The target is a HIT domain-containing protein from Actinomycetes: MLVDGCVFCQIVARRAPAQIIHEWPDALAIVPLQPVAPGHLLVLPVQHVRDFMADPAVTAAVALRAAEIAHRPCNLIASAGGAATQTVWHLHLHVVPRRSGDGLALPWSGSPEPAPAGGEEPDHG

The starting binder is a nanobody: EVQLVESGGGVVQPGGSLRLSCVASRITLGESNNAWYRQTPGNQRDWLATILRSGNTYYADSVKGRFTVSRDNAKNTVYLQMNSLRPEDTALYYCRDLTGNYWGQGTLVTVSS

Predicted complex (target, then binder):
Amino acid sequence: MLVDGCVFCQIVARRAPAQIIHEWPDALAIVPLQPVAPGHLLVLPVQHVRDFMADPAVTAAVALRAAEIAHRPCNLIASAGGAATQTVWHLHLHVVPRRSGDGLALPWSGSPEPAPAGGEEPDHG
Amino acid sequence: EVQLVESGGGVVQPGGSLRLSCVASRITLGESNNAWYRQTPGNQRDWLATILRSGNTYYADSVKGRFTVSRDNAKNTVYLQMNSLRPEDTALYYCRDLTGNYWGQGTLVTVSS
Repeated sequence: MLVDGCVFCQIVARRAPAQIIHEWPDALAIVPLQPVAPGHLLVLPVQHVRDFMADPAVTAAVALRAAEIAHRPCNLIASAGGAATQTVWHLHLHVVPRRSGDGLALPWSGSPEPAPAGGEEPDHG
Repeated sequence: EVQLVESGGGVVQPGGSLRLSCVASRITLGESNNAWYRQTPGNQRDWLATILRSGNTYYADSVKGRFTVSRDNAKNTVYLQMNSLRPEDTALYYCRDLTGNYWGQGTLVTVSS
């Protein structure tokens, strides 16, 4: 079911432009407008669901599709709610390719501030 | 009506090469996202490669390093260069315009000694 205020629904219906990599019967892979890394993709269901908790069966299908298209090494990230940075209320999974030294932070990987000149990162040996 | 026509399929030995072509009418391929797919005897249609309007390319793991997608905007044609072909590459190969969601009719590739 299309939702008129949802940009992802409009992309699925081909009523809004997107850089579409691939479409399955139940999902779509697109390049985000502002990728954070080369190869960054969004995988989203054709069906409109708000987030990864709203319909777990849809989430499972989208995760399967994300796993089919992703290349190692990468992170698979889903966000639910504005505090988690969700801005489009249609489920989408980020496939974020990773490389050593790429500078992309994860919740457990460090400080949000830039490393100070001569700053001491945790010494892991 | 939009038409996509694949060509270049045929019989080739393992380790050989083929170049497939997809010529479009009534749409401009350089302004769209174009992809190649194949359908194996198990009746699965598998994604292989995509070239975006920008020219950026993406590949399935099974063909990365062996297949190359490219586009010639002057000829309104998308290509799939297939190298190091294996018997498991035997399939019906389709091009697809993802922007308008159009499919071609397919061209058969057989990899056999």

Residues are numbered sequentially along each chain, not by an antibody scheme. All structures and outcomes here are computed rather than measured, so real binding may differ.

The site centres on the target's strand I21, H22 and E23 and the preceding loop, which includes R14, A18, Q19 and I20. The binder's framework residues Y37 and W47 lie against target H22, while CDR2 covers target Q19 and I21. CDR1 meets the loop, CDR3 reaches target R14 and E23, and binder D61 hydrogen-bonds to target H71.

The first design changes N to F at position 33 and N to D at position 101, and the predicted effect is strongly negative. In CDR1, N33 hydrogen-bonds to the backbone of target A18, which a phenyl ring cannot do. In CDR3, N101 rests against target R14, where an acid might seem welcome, but the variant has no reliable pose to show what either residue does.

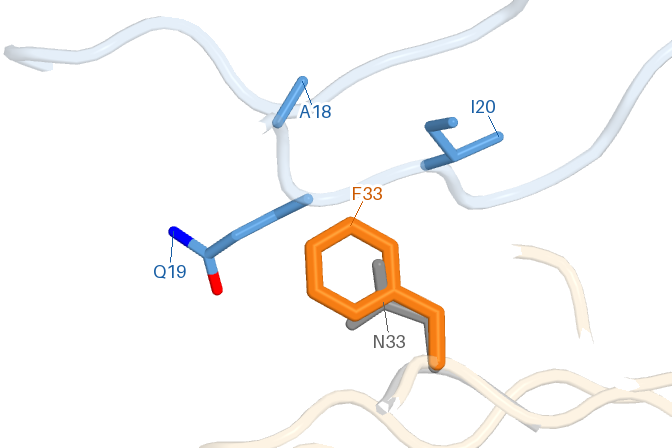
N to F at position 33, overlaid on the earlier pose, with the old side chain gray, the new one orange and target A18, Q19 and I20 blue. Here and below, any dashes link polar atoms that lie close in one sampled model; the discussion ignores those that don't recur across predictions.

Changing L to I at position 52 and R to S at position 53 gives a predicted gain. In CDR2, R53 has no stable partner, whereas S53 hydrogen-bonds to target Q19 through both backbone and side chain. I52 keeps the leucine's contact with Q19 but gives up target I21. Elsewhere, binder N33 picks up target I20, and binder N101 loosens from target R14. The new bonds plausibly explain the gain, though the substitutions are not tested separately. Both carry forward in the running best.

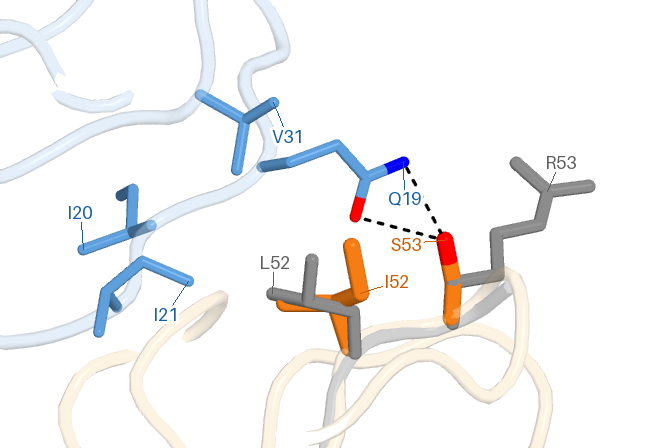
L to I at position 52 and R to S at position 53, beside target Q19, I20, I21 and V31.

Next come I to K at position 52 and R to E at position 96, with a large predicted loss. R96 in CDR3 forms a salt bridge with target E23, so reversing its charge probably turns attraction into repulsion. Lysine also puts a charge where I52 packs against target Q19. The binder can no longer be placed with confidence.

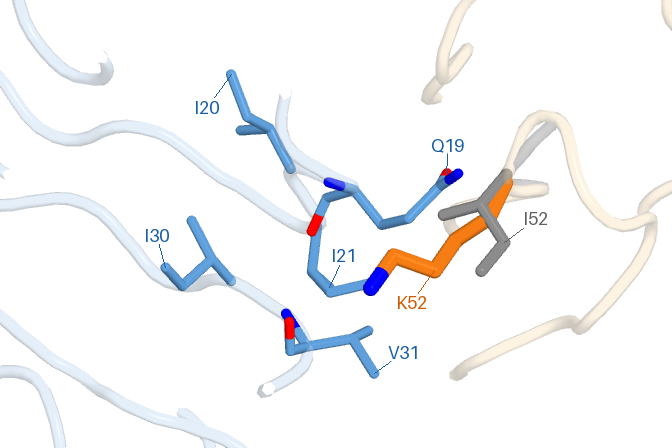
I to K at position 52 on the earlier pose, near target Q19, I21 and V31.

With S to G at position 53 and L to S at position 98, the predicted effect is strongly negative. Glycine removes the hydroxyl that bonds to target Q19. L98 in CDR3 nestles against target I20, I21 and H22, a surface that small, polar serine would likely cover poorly. No dependable pose emerges.

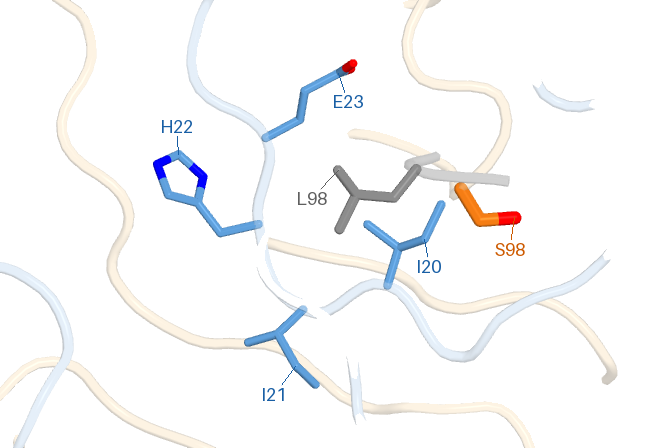
L to S at position 98 on the earlier pose, facing target I20 through E23.

Substituting I to Y at position 52 and L to I at position 98 brings a large predicted loss. Tyrosine may be too bulky beside target Q19, and isoleucine, branching closer to the backbone, may fit target I20 through H22 less well than leucine. With the docking uncertain, either could be responsible.

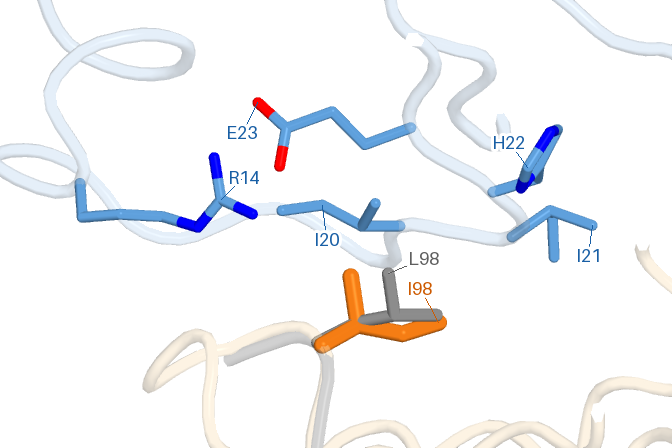
L to I at position 98 on the earlier pose, with target R14 and I20 through E23.

A design with R to S at position 96 and L to I at position 98 shows a heavy predicted loss. Serine has neither the reach nor the charge to pair with target E23, and isoleucine again reshapes the side chain lying against the strand. There is no trustworthy model of the new contacts.

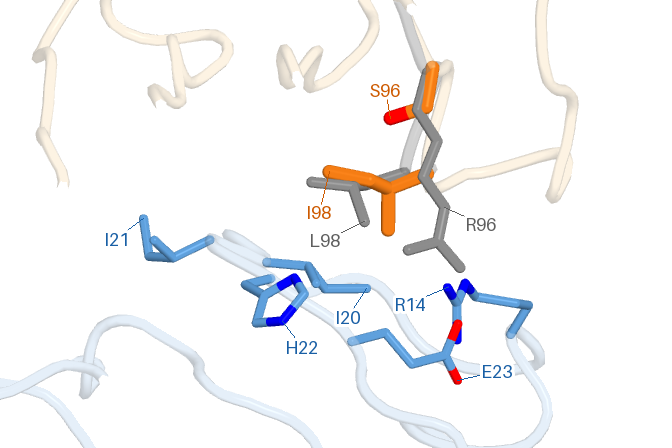
R to S at position 96 and L to I at position 98 on the earlier pose, near target R14 and I20 through E23.

For S to K at position 53 with L to F at position 98, the predicted effect is sharply negative. Lysine replaces the serine bonded to target Q19 with a long cation, much like the starting arginine. Phenylalanine keeps the contact with target I20 through H22 hydrophobic in principle, but without a settled pose its effect cannot be separated from the lysine's.

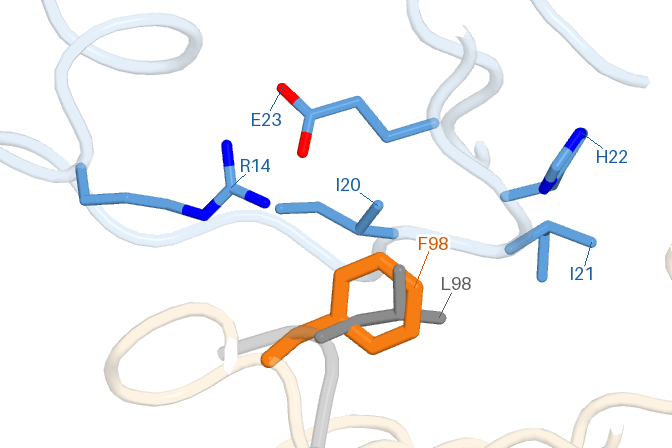
L to F at position 98 on the earlier pose, beside target R14 and I20 through E23.

Pairing T to D at position 50 with R to G at position 96 produces a large predicted loss. T50 in CDR2 sits against target I21 and hydrogen-bonds to its backbone, probably a costly place to bury a carboxylate. Glycine cannot make the salt bridge to target E23. The binder's position becomes uncertain.

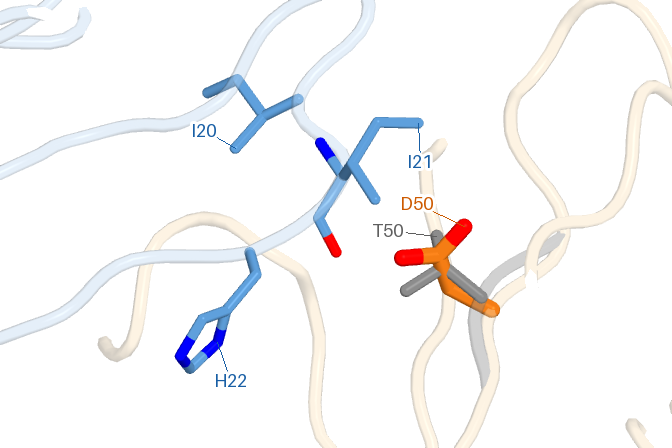
T to D at position 50 on the earlier pose, against target I20, I21 and H22.

The next design takes S to F at position 54 and T to V at position 99, and the predicted loss is large. S54 in CDR2 only grazes target Q19, as T99 in CDR3 does target R14. Both substitutions trade a hydroxyl for nonpolar surface, but such slight contacts do not explain why no clear pose remains.

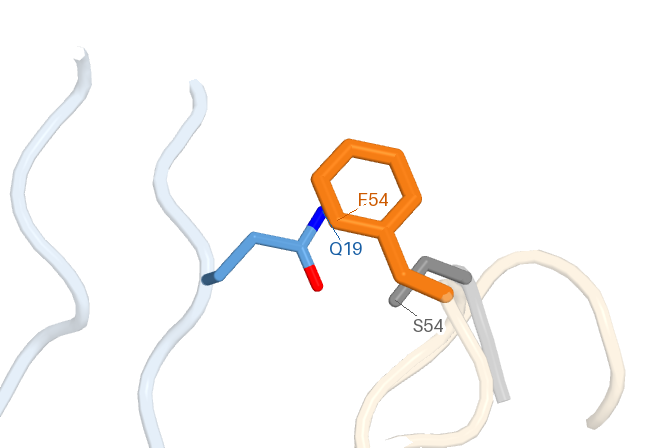
S to F at position 54, next to target Q19.

Changing Y to L at position 58 and Y to W at position 59 has a strongly negative predicted effect. In the running best, Y58 of CDR2 spreads across target I21, V31 and L41, a hydrophobic patch that leucine may be too small to span. Y59 bonds to target H71 through its backbone, so any harm from tryptophan would presumably be indirect. The variant's docking is unresolved.

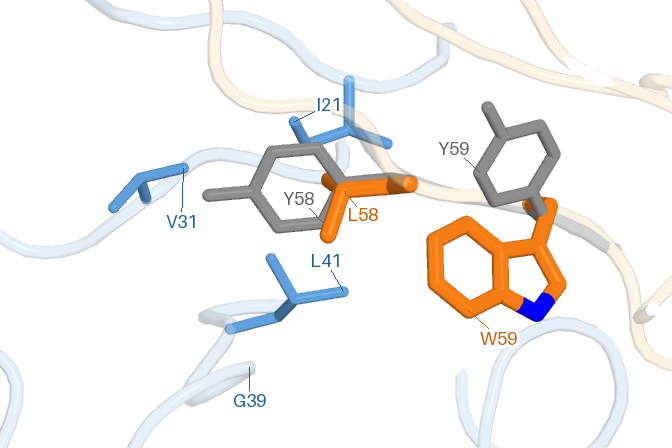
Y to L at position 58 and Y to W at position 59 on the earlier pose, with target I21, V31 and L41.

A design combining N to F at position 33 and I to L at position 52 gives a large predicted loss and no convincing pose. Leucine is accommodated at 52 in the starting complex, so suspicion falls on phenylalanine, which cannot keep the bond to target A18 and may crowd target Q19 and I20.

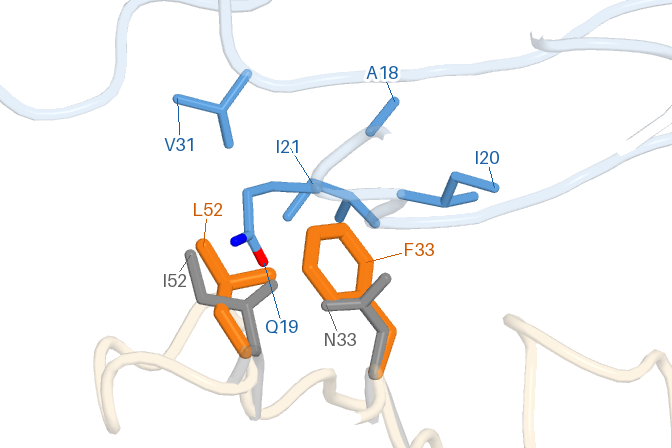
N to F at position 33 and I to L at position 52 on the earlier pose, near target A18 through I21.

With T to R at position 50 and R to L at position 96, the predicted loss is again large. Arginine is probably too long for the threonine's snug place against target I21, and leucine offers target E23 no countercharge. Both readings rest on the old contacts, since the new complex is poorly defined.

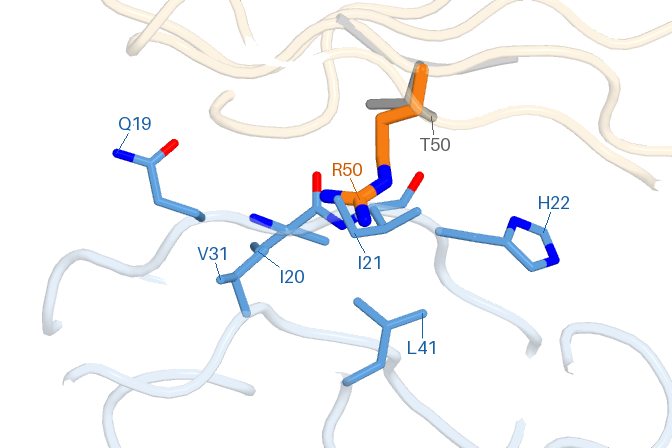
T to R at position 50 on the earlier pose, among target Q19 through H22, V31 and L41.

Substituting L to Q at position 98 and N to D at position 101 makes the predicted effect strongly negative. Glutamine brings a polar amide to the leucine's largely nonpolar seat. N101 lightly brushes target R14 and E23, so an aspartate drawn to the first could be repelled by the second. No firm pose is available to check this.

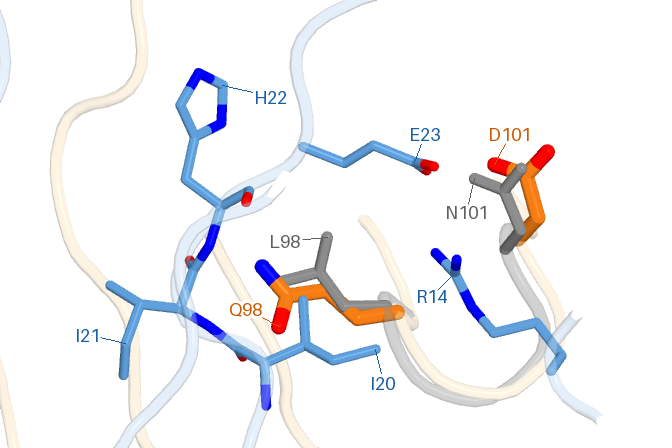
L to Q at position 98 and N to D at position 101 on the earlier pose, with target R14 and I20 through E23.

Then I to L at position 52 joins L to Q at position 98, for a large predicted loss. The first merely restores the starting residue beside target Q19. Glutamine again accompanies an unreliable pose, which suggests that target I20, I21 and H22 prefer a hydrophobic partner.

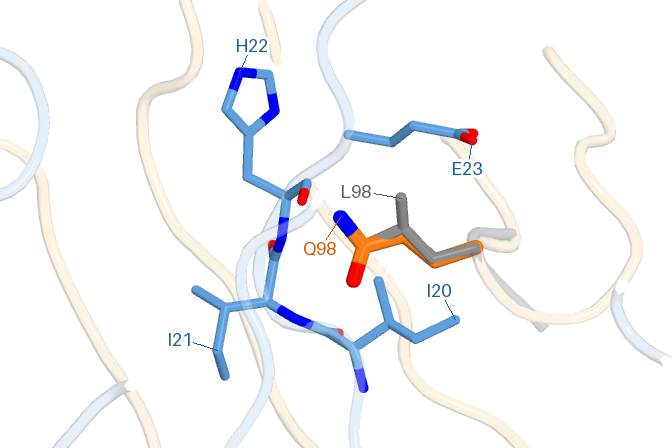
L to Q at position 98 on the earlier pose, facing target I20 through E23.

For Y to S at position 58 and R to K at position 96, the predicted effect is markedly negative. Serine would leave target I21, V31 and L41 without their aromatic cover. Lysine keeps the charge facing target E23 but lacks arginine's hydrogen-bonding geometry. The placement is too uncertain to say whether lysine alone would serve.

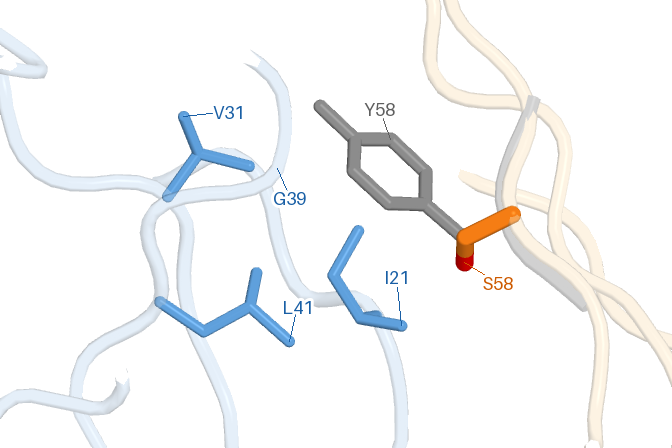
Y to S at position 58 on the earlier pose, over target I21, V31, G39 and L41.

Changing Y to S at position 59 and R to H at position 96 leads to a large predicted loss, with no well-defined complex. Serine could still offer its backbone to target H71. Histidine, shorter than arginine and mostly neutral, looks the likelier problem because it would pair poorly with target E23.

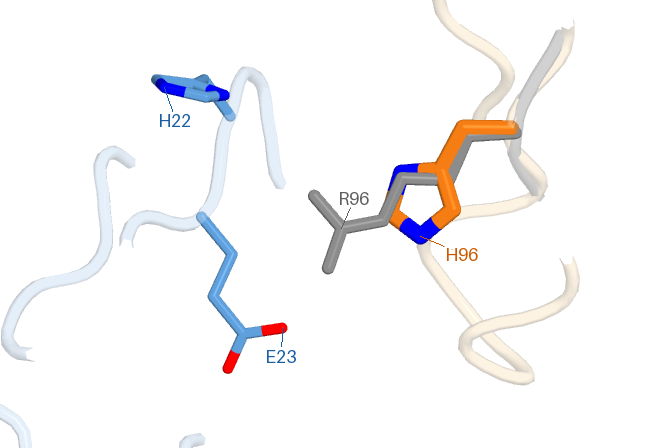
R to H at position 96 on the earlier pose, beside target H22 and E23.

With N to S at position 33 and L to F at position 98, the predicted effect is positive. S33 hydrogen-bonds to the target backbone at I20 instead of A18 and sheds the asparagine's packing. F98 retains the backbone bond to target R14 and the packing against target I20, I21 and H22, while binder R96 loses its bond to the backbone of target E23. The same phenylalanine fares badly alongside K53, so its companion matters: perhaps the lysine is harmful, or the smaller S33 makes room for the ring. This design becomes the running best.

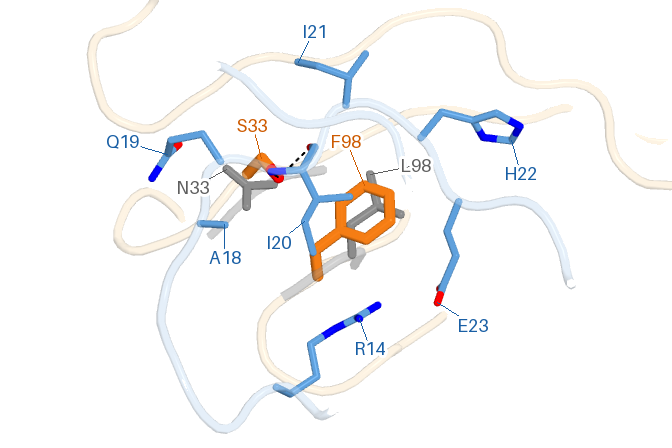
N to S at position 33 and L to F at position 98, along target R14 and A18 through E23.

Substituting Y to G at position 59 and N to R at position 101 yields a predicted gain. G59 keeps the backbone bond to target H71, so that contact needs no ring. N101, by now hydrogen-bonded to target R14, gives way to an arginine that bonds to the backbone of target V12 and forms a salt bridge with target E23. It also lies against R14 despite their like charges. Its added reach probably outweighs that repulsion, although glycine may contribute too. Both substitutions enter the running best.

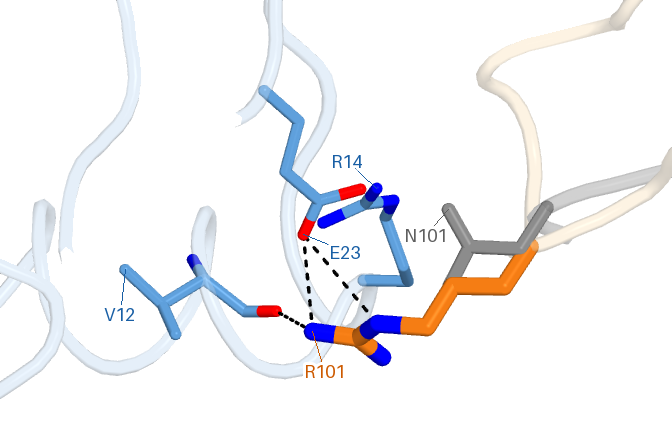
N to R at position 101, with target V12, R14 and E23.

A design with F to E at position 98 and G to N at position 100 shows a large predicted loss. E98 keeps the backbone bond to target R14 and still meets target I20, but it loses I21 and H22 and brings negative charge close to target E23. N100 has no lasting contact where glycine skims R14. Binder T99 gains a backbone bond to R14, while binder W47 loses a bond to the backbone of target I21 and binder I52 leaves target V31. Lost packing and repulsion at 98 are the likely causes.

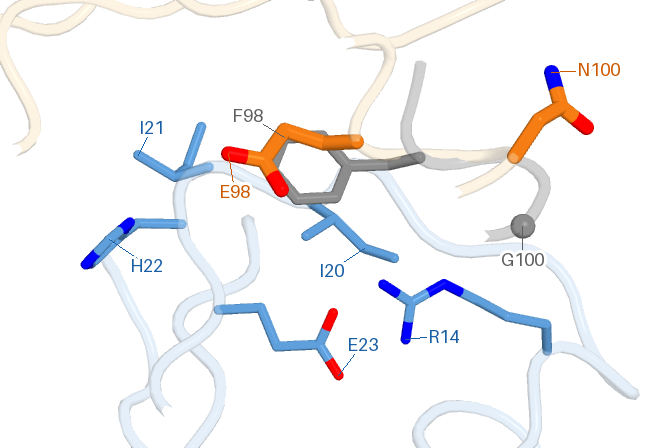
F to E at position 98 and G to N at position 100, near target R14 and I20 through E23.

The best design overall carries S33, I52, S53, G59, F98 and R101, a large predicted gain over the start: EVQLVESGGGVVQPGGSLRLSCVASRITLGESSNAWYRQTPGNQRDWLATIISSGNTYGADSVKGRFTVSRDNAKNTVYLQMNSLRPEDTALYYCRDFTGRYWGQGTLVTVSS

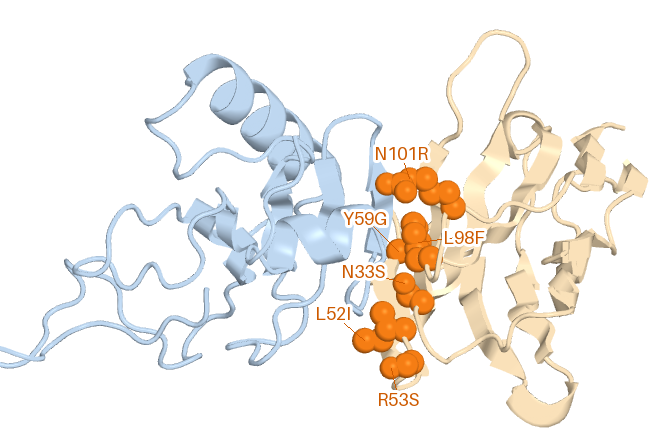
The final complex, with the target pale blue, the binder pale orange and side chains that differ from the start as orange spheres.

The predictions favor a binder that covers the target's strand with hydrophobic side chains and hydrogen-bonds to its backbone. On the binder, Y37, W47 and F98 gather around target H22, W47 and T50 bond to the backbone of target I21, and Y58 covers target I21, V31 and L41. Small polar residues suit binder positions 33 and 53, next to the target loop, with a compact aliphatic residue at 52. Arginines at binder positions 96 and 101 pair with target E23. Target H71 is held by binder D61 and the backbone of position 59, which needs no side chain.

The predictions disfavor designs that put polar or acidic residues at 98, replace R96, shrink Y58, add charge at 50 or place a bulky ring at 33. Because every substitution is tested with a partner, these preferences remain inferences, best supported at 96 and 98, where the pattern recurs.